Student: The target is the Holliday junction resolvase RecU: MRKAYSRSHANRGSGLERMIDMTNQQYRNKGVADVRKVPPPVKIMGQQGNQVTGYTQKGEWVDYVGIHNGRTIIFDAKETRETTRFPLSNVSRHQYSLLESWHQKGARAFLLVYFTKRHEVYVLSFERLQEAWKGYVGDGRKSIPYTEFHLHCDQVESEKGYVLHYLKHVGVTK

The starting minibinder is: NSPLSGITEEEKRRLQRILDRLVEEVFDELSAAVNAVPEDDETPEAEEMIKIAIKRLLVLNDMQQEVDAA

Backbone model:
Amino acid sequence: MRKAYSRSHANRGSGLERMIDMTNQQYRNKGVADVRKVPPPVKIMGQQGNQVTGYTQKGEWVDYVGIHNGRTIIFDAKETRETTRFPLSNVSRHQYSLLESWHQKGARAFLLVYFTKRHEVYVLSFERLQEAWKGYVGDGRKSIPYTEFHLHCDQVESEKGYVLHYLKHVGVTK
Amino acid sequence: NSPLSGITEEEKRRLQRILDRLVEEVFDELSAAVNAVPEDDETPEAEEMIKIAIKRLLVLNDMQQEVDAA
């Protein structure tokens, strides 16, 4: 077994990220969808000889973009250790604006929300995110209660051999 | 207030190595189970193995967050 060195966890995908990557490969292999991870942008600050110095620019984009049944999908994966709510501060204003813009142009935008202590993953539609965001930027709540996920969102599970069959809950239009 | 509060840096590194090993082992098992599922038909055994591996990975990620916070 070739062990991945643990000297930098920032260079390894999270467990959820790896499961989504496996699922996306399954979708491609079976011809169901083509969903790709968007690498984080890197700002290059300098070069000396054959060495490059730079840093990643986080929070400016989403993790995943793809096509399913002729329709663009765009989403990000979010995690929280809280058991009773999803804090909206996990979504940057730039990410929200991107999701909103693509949604308005016909893309299927959403979040995969992982409640780590509950060991549960949900699809949060852009429509539900948008409704919550109105309160967030106004005088309303700063989070979405867990009961909203549990009662009104679809939980992502393994199905039909897919690791995390999230497209089951995203594919219905109209 | 964390179950891992007060562990030493050496203890934390040791836990990290154990977690890394367990995560890779479960991903190897997951990959094997996924490859055992026929394209048009799923065996109940392979489907169950996948579900178990996924649950284990979700639990291991929770444990990783506890180690990170320690």
């Amino acid at each position: 077994m070739r062990k991945a060195y643990s000297r930098s966890h920032a260079n390894r995908g999270s467990g959820l990220e790896r499961m989504i990557d496996m699922t996306n490969q399954q979708y491609r292999n079976k011809g169901v969808a083509d969903v790709r991870k968007v690498p984080p942008p890197v700002k290059i600050m300098g070069q000396q000889g054959n060495q490059v110095t730079g840093y990643t620019q986080k929070g400016e984009w989403v993790d995943y973009v793809g096509i399913h049944n002729g329709r663009t999908i765009i989403f990000d994966a979010k995690e929280t250790r809280e058991t009773t709510r999803f804090p909206l501060s996990n979504v940057s204003r730039h990410q929200y604006s991107l999701l909103e813009s693509w949604h308005q142009k016909g893309a299927r935008a959403f979040l995969l929300v992982y409640f780590t202590k509950r060991h549960e993953v949900y699809v949060l539609s852009f429509e539900r995110l948008q409704e919550a965001w109105k309160g967030y930027v106004g005088d309303g709540r700063k989070s979405i209660p867990y009961t909203e996920f549990h009662l009104h969102c679809d939980q992502v599970e393994s199905e039909k051999g897919y690791v995390l069959h999230y497209l089951k809950h995203v594919g219905v239009t109209k | 207030n964390s179950p891992l509060s007060g562990i030493t840096e050496e203890e934390k590194r040791r836990l990290q190595r154990i977690l890394d090993r367990l995560v890779e082992e479960v991903f190897d098992e997951l990959s094997a189970a996924v490859n055992a599922v026929p394209e048009d038909d799923e065996t109940p055994e392979a489907e169950e193995m996948i579900k178990i591996a996924i649950k284990r990975l979700l639990v291991l990620n929770d444990m990783q967050q506890e180690v990170d916070a320690a």

How does it sit?

Tutor: Every structure and outcome here is a computational prediction, with nothing measured. Two binder helices lie against RecU. Binder Phe27, Leu30, Ile54, Leu57 and Leu58 cover a hydrophobic patch around target Met19, Met22 and Val163. Further along helix 2, binder Asp62, Gln65 and Glu66 meet a polar area around target Arg81 and Thr116. Each candidate is compared with its parent, the best design so far.

Student: Take E24T, E42Q and I50L. Glu24 forms a salt bridge with target Arg18, while Glu42 and Ile50 touch target loop residues Lys160 and Gly161, respectively. Will this candidate bind worse?

Tutor: Yes, it is predicted to. Thr24 has no steady partner, and Gln42 and Leu50 both touch target Gly161. Losing the salt bridge may contribute.

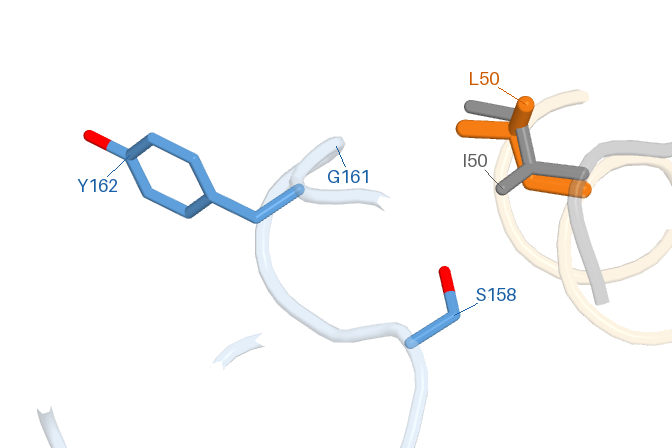
I50L near target Ser158, Gly161 and Tyr162, with the old side chain gray, the new orange and target residues blue. Dashes in these pictures mark polar contacts in a single prediction; the description keeps to bonds found in a majority of the models.

Student: Phe27 lies against target Arg18, Met19 and Met22, Leu30 against Met22 and Val163, and Leu57 against Met19. Are F27I, L30I and L57I favourable?

Tutor: Strongly unfavourable in the prediction, with no reliable placement on RecU. Isoleucine branches close to the backbone, which may suit these helical sites poorly.

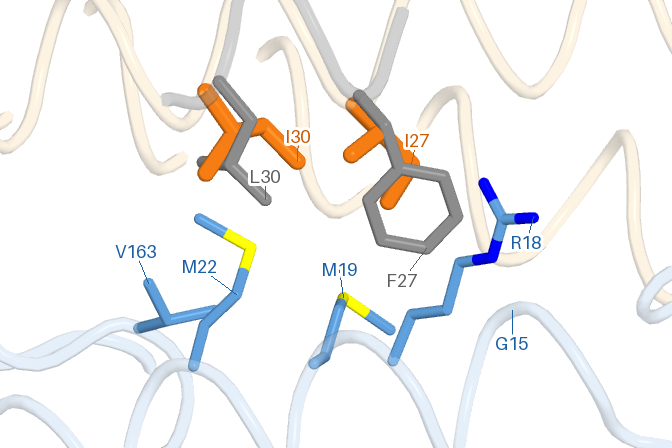
F27I and L30I near target Met19, Met22 and Val163.

Student: E24R, F27V and D62E change two partners of target Arg18, plus Asp62, which hydrogen-bonds to target His119. Which binds more tightly, candidate or parent?

Tutor: The parent, by a wide predicted margin. No dependable complex emerges. Valine may cover too little of the patch, and arginine could repel target Arg18.

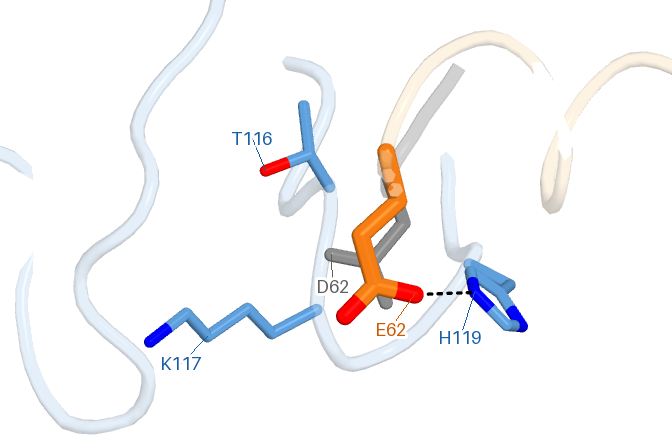
D62E near target Thr116, Lys117 and His119.

Student: Should I prioritize E24D, I50W and L58V? Glu24 pairs with target Arg18, Ile50 meets target Gly161, and Leu58 touches target Met19, Tyr114 and His119.

Tutor: No, predicted binding falls sharply, and the binder's position is uncertain. Tryptophan might crowd the target loop, or the shorter side chains might miss their partners.

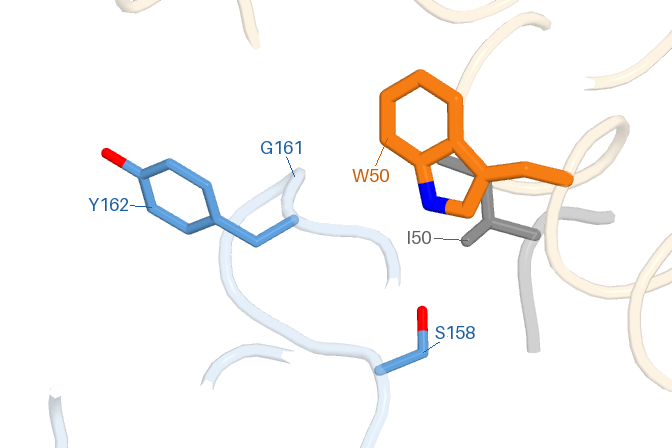
I50W near target Ser158, Gly161 and Tyr162.

Student: Would E24R, S31V and I50L destabilise the complex? Alongside those partners of target Arg18 and Gly161, this changes Ser31, which grazes target Met22.

Tutor: Yes, it is likely destabilised. Val31 rests on target Met22, but Arg24 finds no steady partner, and binder Phe27 and Val34 lose target Met19 and Gln26, respectively. Those losses plausibly outweigh the gain.

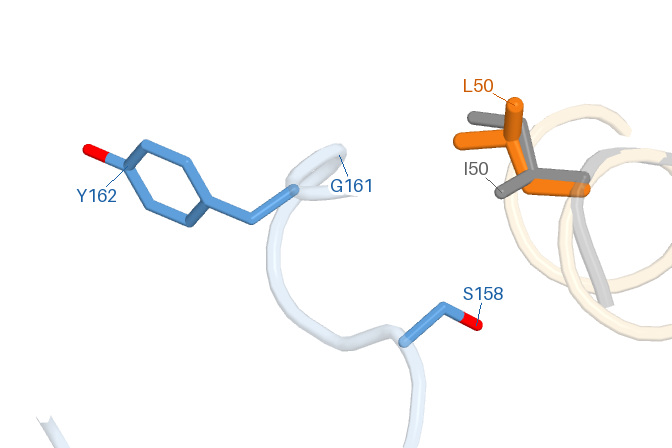
I50L beside target Ser158, Gly161 and Tyr162.

Student: In helix 2, Glu48 has no steady contact, Val59 touches target His119, and Gln65 hydrogen-bonds to target Glu79 and Thr116. Will E48Q, V59A and Q65E worsen binding?

Tutor: Yes, predicted binding is far worse. The binder shifts, Ala59 leaves target His119, and contacts with target Met19 and Tyr114 thin out. Glu65 pairs with target Arg81 but loses Glu79, probably because a carboxylate cannot donate glutamine's hydrogen bond.

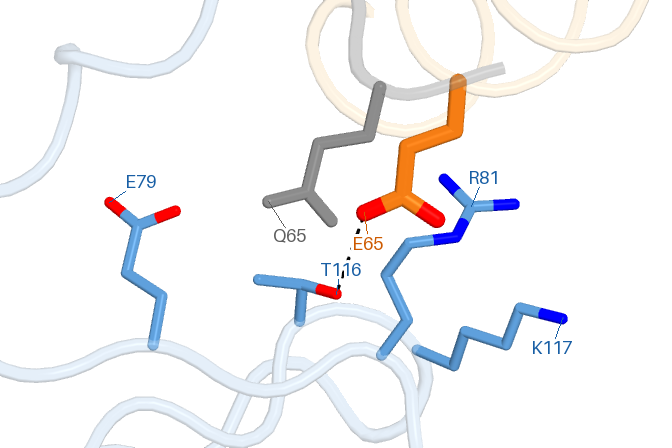
Q65E near target Glu79, Arg81 and Thr116.

Student: Is F27L alone favourable, where the ring covers target Arg18, Met19 and Met22?

Tutor: It is computed to be very unfavourable, leaving no trustworthy bound arrangement. Leucine is hydrophobic and suits helices, so the ring's broad surface seems to be what matters. That fits the isoleucine and valine candidates too.

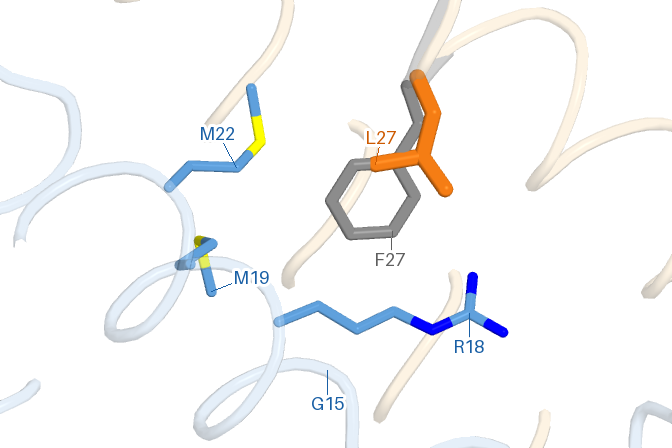
F27L near target Arg18, Met19 and Met22.

Student: I50V trims the side chain on target Gly161. Does it or the parent bind more tightly?

Tutor: The parent is expected to. Val50 only skims the target loop, and binder Glu42 loses target Lys160. Valine is probably too short to fit snugly.

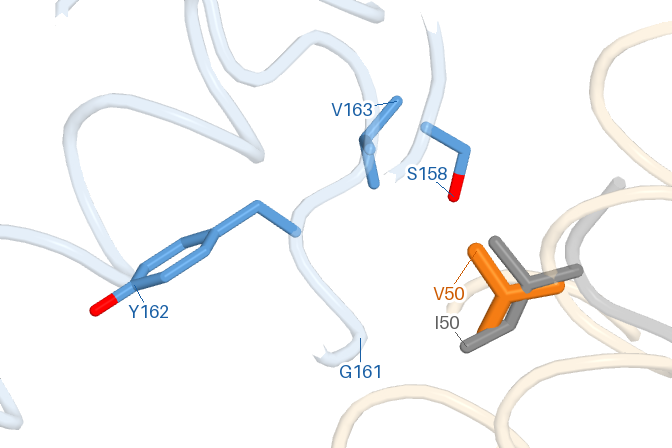
I50V near target Ser158, Gly161, Tyr162 and Val163.

Student: Should I prioritize L30F, E42Y and V59L? Leu30 touches target Met22 and Val163, Glu42 target Lys160, and Val59 target His119.

Tutor: No, modelled binding drops steeply, with no clear docking position. All three side chains grow or change shape, so crowding is possible, though no single mutation can be blamed.

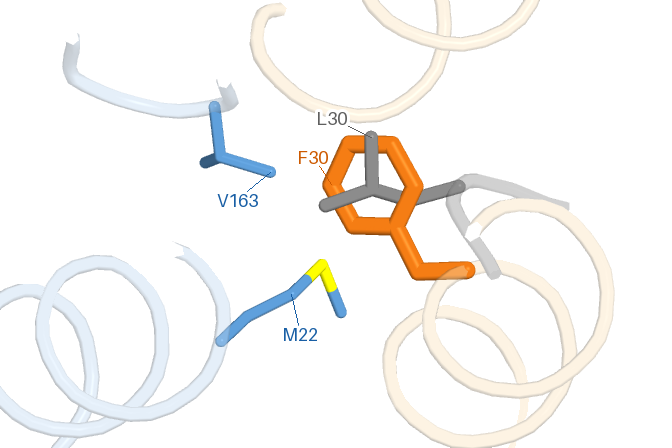
L30F near target Met22 and Val163.

Student: Would E24Y, I54D and D62T destabilise the complex? Ile54 sits on target Met19 and Val163, while Glu24 and Asp62 hold target Arg18 and His119.

Tutor: Yes, severely, according to the prediction, which cannot place the binder reliably. Burying aspartate in a hydrophobic patch is a plausible cost, as is replacing both polar anchors.

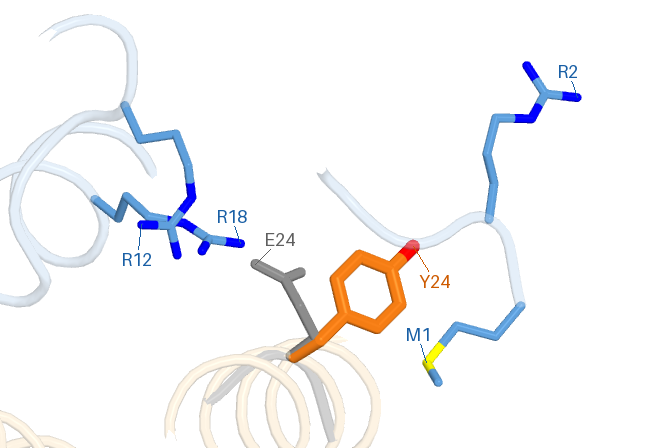
E24Y, with the candidate laid onto the parent's pose, near target Arg12 and Arg18.

Student: Asp28 in helix 1 has no lasting target contact. Will D28T bind worse?

Tutor: No, about equally in the prediction. Thr28 has no partner either, which probably explains it. The starting design remains the parent.

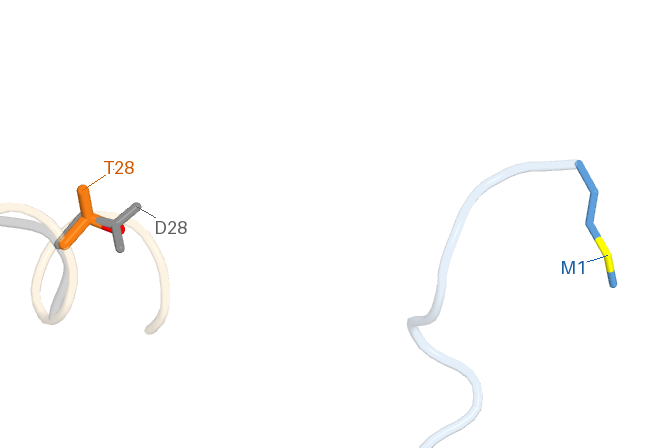
D28T near target Met1.

Student: Are S31Q, E39I and N61F favourable? Ser31 and loop residue Glu39 just brush target Met22 and Lys30, and Asn61 in helix 2 touches target Tyr114.

Tutor: Favourable, as predicted binding goes, so this becomes the parent. Gln31 lies on target Met22, Ile39 makes no steady contact, and Phe61 spans target Gly15, Met19 and Tyr114. Binder Leu57 and Leu58 lose target Met19, and Glu42 loses target Lys160. The ring may extend the hydrophobic interface, but its contribution is not isolated.

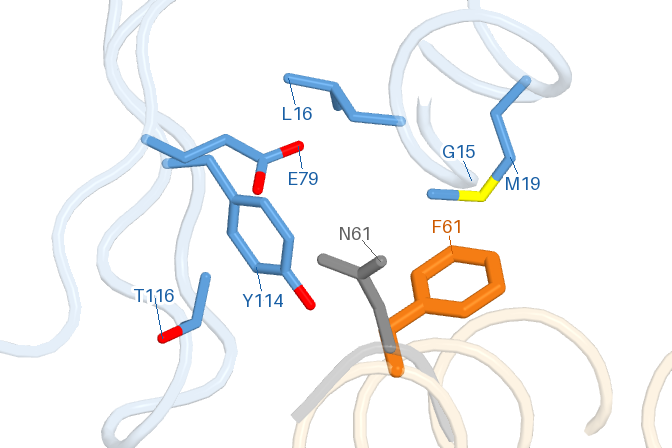
N61F near target Gly15, Met19 and Tyr114.

Student: D41G changes a loop residue with no steady target contact. Which binds more tightly, this or the new parent?

Tutor: The candidate is predicted to, and D41G is carried forward. Gly41 also stays clear, but binder Ile50 gains target Val163 and Lys51 gains target Ser158. A more flexible loop may let helix 2 settle closer.

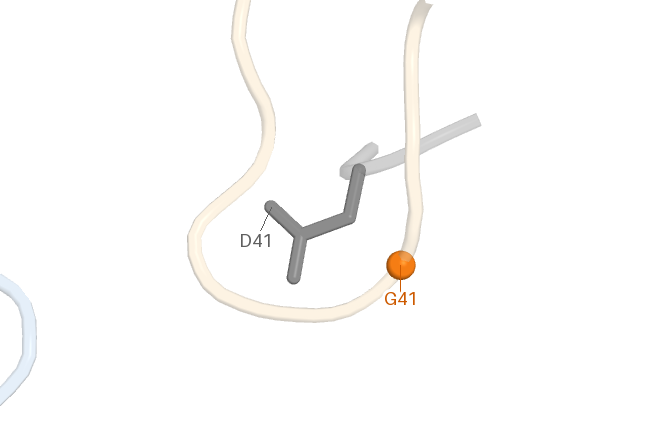
D41G, with the old binder laid onto the new pose and no target residue close enough to draw.

Student: Should I prioritize D20G, T43N and I54V? In this parent, Asp20 hydrogen-bonds to target Ser8, loop residue Thr43 has no partner, and Ile54 touches target Met19 and Val163.

Tutor: Yes, predicted binding rises, and all three join the parent. Gly20 and Asn43 make no lasting contacts, while Val54 keeps both partners. Binder Leu57 and Leu58 regain target Met19, although Asp62 loses a salt bridge to target Lys117. Perhaps the smaller valine lets its neighbours approach, but the credit could be shared.

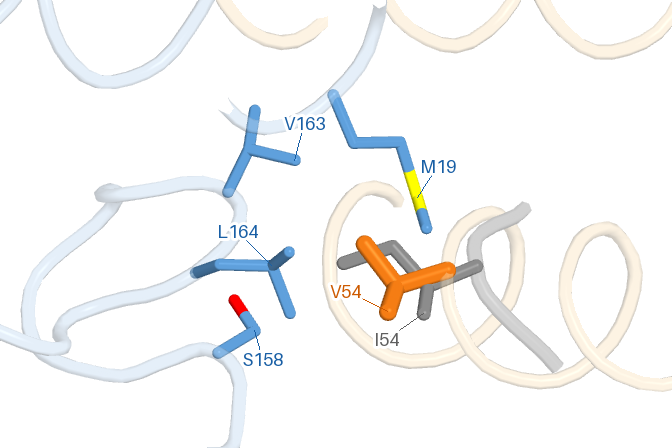
I54V near target Met19, Ser158, Val163 and Leu164.

Student: Would V37D, V54F and Q65I destabilise the complex? Val37 grazes target Lys30 and Gly161, Val54 covers target Met19 and Val163, and Gln65 hydrogen-bonds to target Glu79, Arg81 and Thr116.

Tutor: No, stability likely stays the same, so the parent is kept. Asp37 has no steady partner, and Phe54 touches target Met19, Glu157, Ser158 and Leu164. Ile65 rests on target Arg81 and Thr116 without the hydrogen bonds. Added packing may offset that loss.

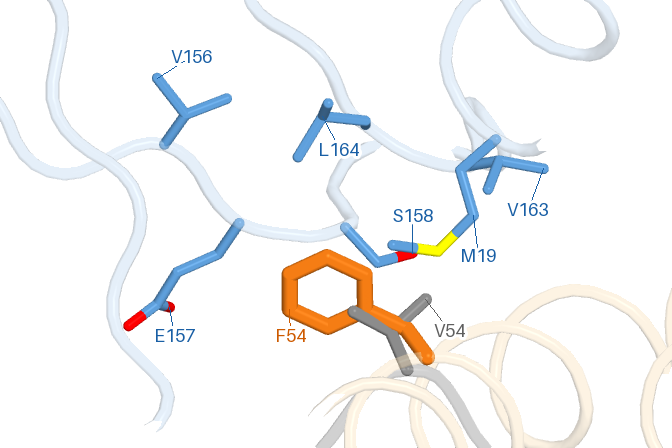
V54F near target Met19, Glu157, Ser158 and Leu164.

Student: Pro38 makes a backbone hydrogen bond with target Lys30, Lys51 touches target Ser158, and Glu66 pairs with target Arg81. Will the P38A, K51R and E66K candidate bind worse?

Tutor: No, predicted binding is about equal, and the parent stays. Arg51 keeps target Ser158, but the hydrogen bond and salt bridge disappear, suggesting that they contribute little.

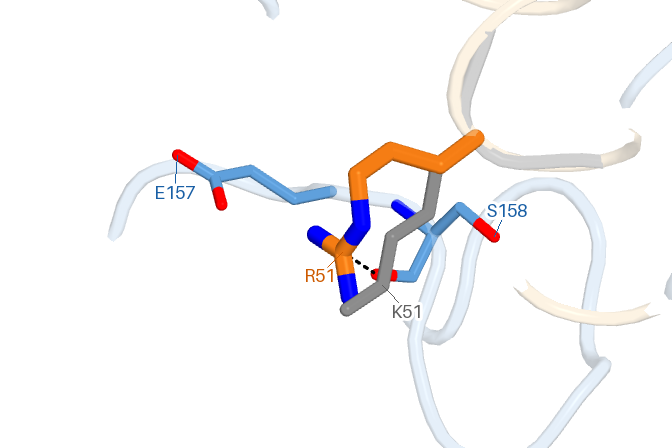
K51R near target Glu157 and Ser158.

Student: Are R17E, I39P and L58Y favourable? Arg17 has no steady partner, Ile39 skims target Asn29 and Lys30, and Leu58 touches target Met19, Tyr114 and His119.

Tutor: They look neutral in the prediction and are not kept. Glu17 and Pro39 offer little contact. Tyr58 adds target Val121 but loses a backbone hydrogen bond to target Tyr114, while binder Val54 and Asp62 lose some packing. These changes may cancel.

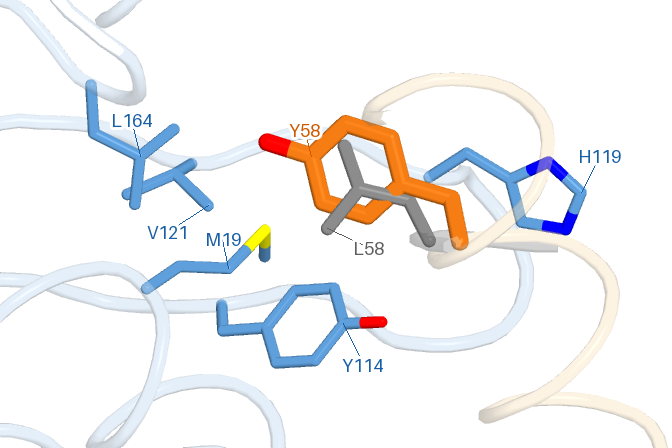
L58Y near target Met19, Tyr114, His119 and Val121.

Student: Which design ranks best overall?

Tutor: The one carrying D20G, S31Q, E39I, D41G, T43N, I54V and N61F, predicted to bind far better than the start: NSPLSGITEEEKRRLQRILGRLVEEVFDELQAAVNAVPIDGENPEAEEMIKIAVKRLLVLFDMQQEVDAA

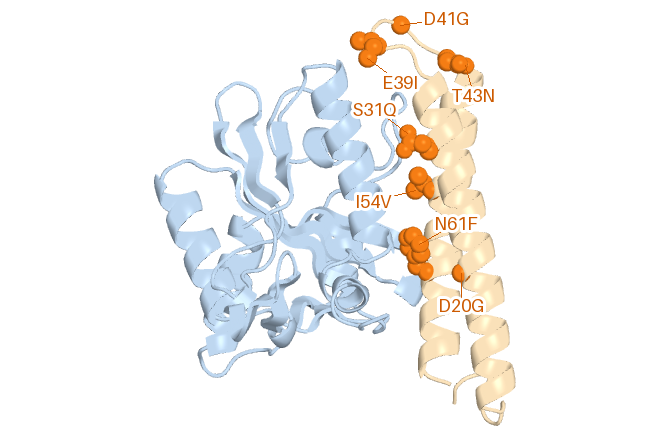
The final complex, with the target pale blue, the binder pale orange and side chains that differ from the start as orange spheres.

Student: What does RecU want from a binder?

Tutor: The predictions favour broad hydrophobic cover over target Met19, Met22 and Val163. On the binder, that means Phe27 above all, supported by Leu30, Leu57, Leu58 and a nonpolar residue at 54. Phe61, Gln31 and Val54 belong to improved combinations, though none is tested alone. Single mutations favour isoleucine over valine at 50 and glycine over aspartate at loop position 41.

Around that core, the best design keeps Glu24 against target Arg18, Asp62 against target His119, and uncharged Gln65 beside target Glu79, while binder positions 28 and 66 appear tolerant. The predictions argue most clearly against shrinking binder residues 27 or 50. More tentatively, since other mutations accompany these, they argue against replacing Glu24, adding bulky rings at 30 or 50, and placing negative charge at 54 or 65.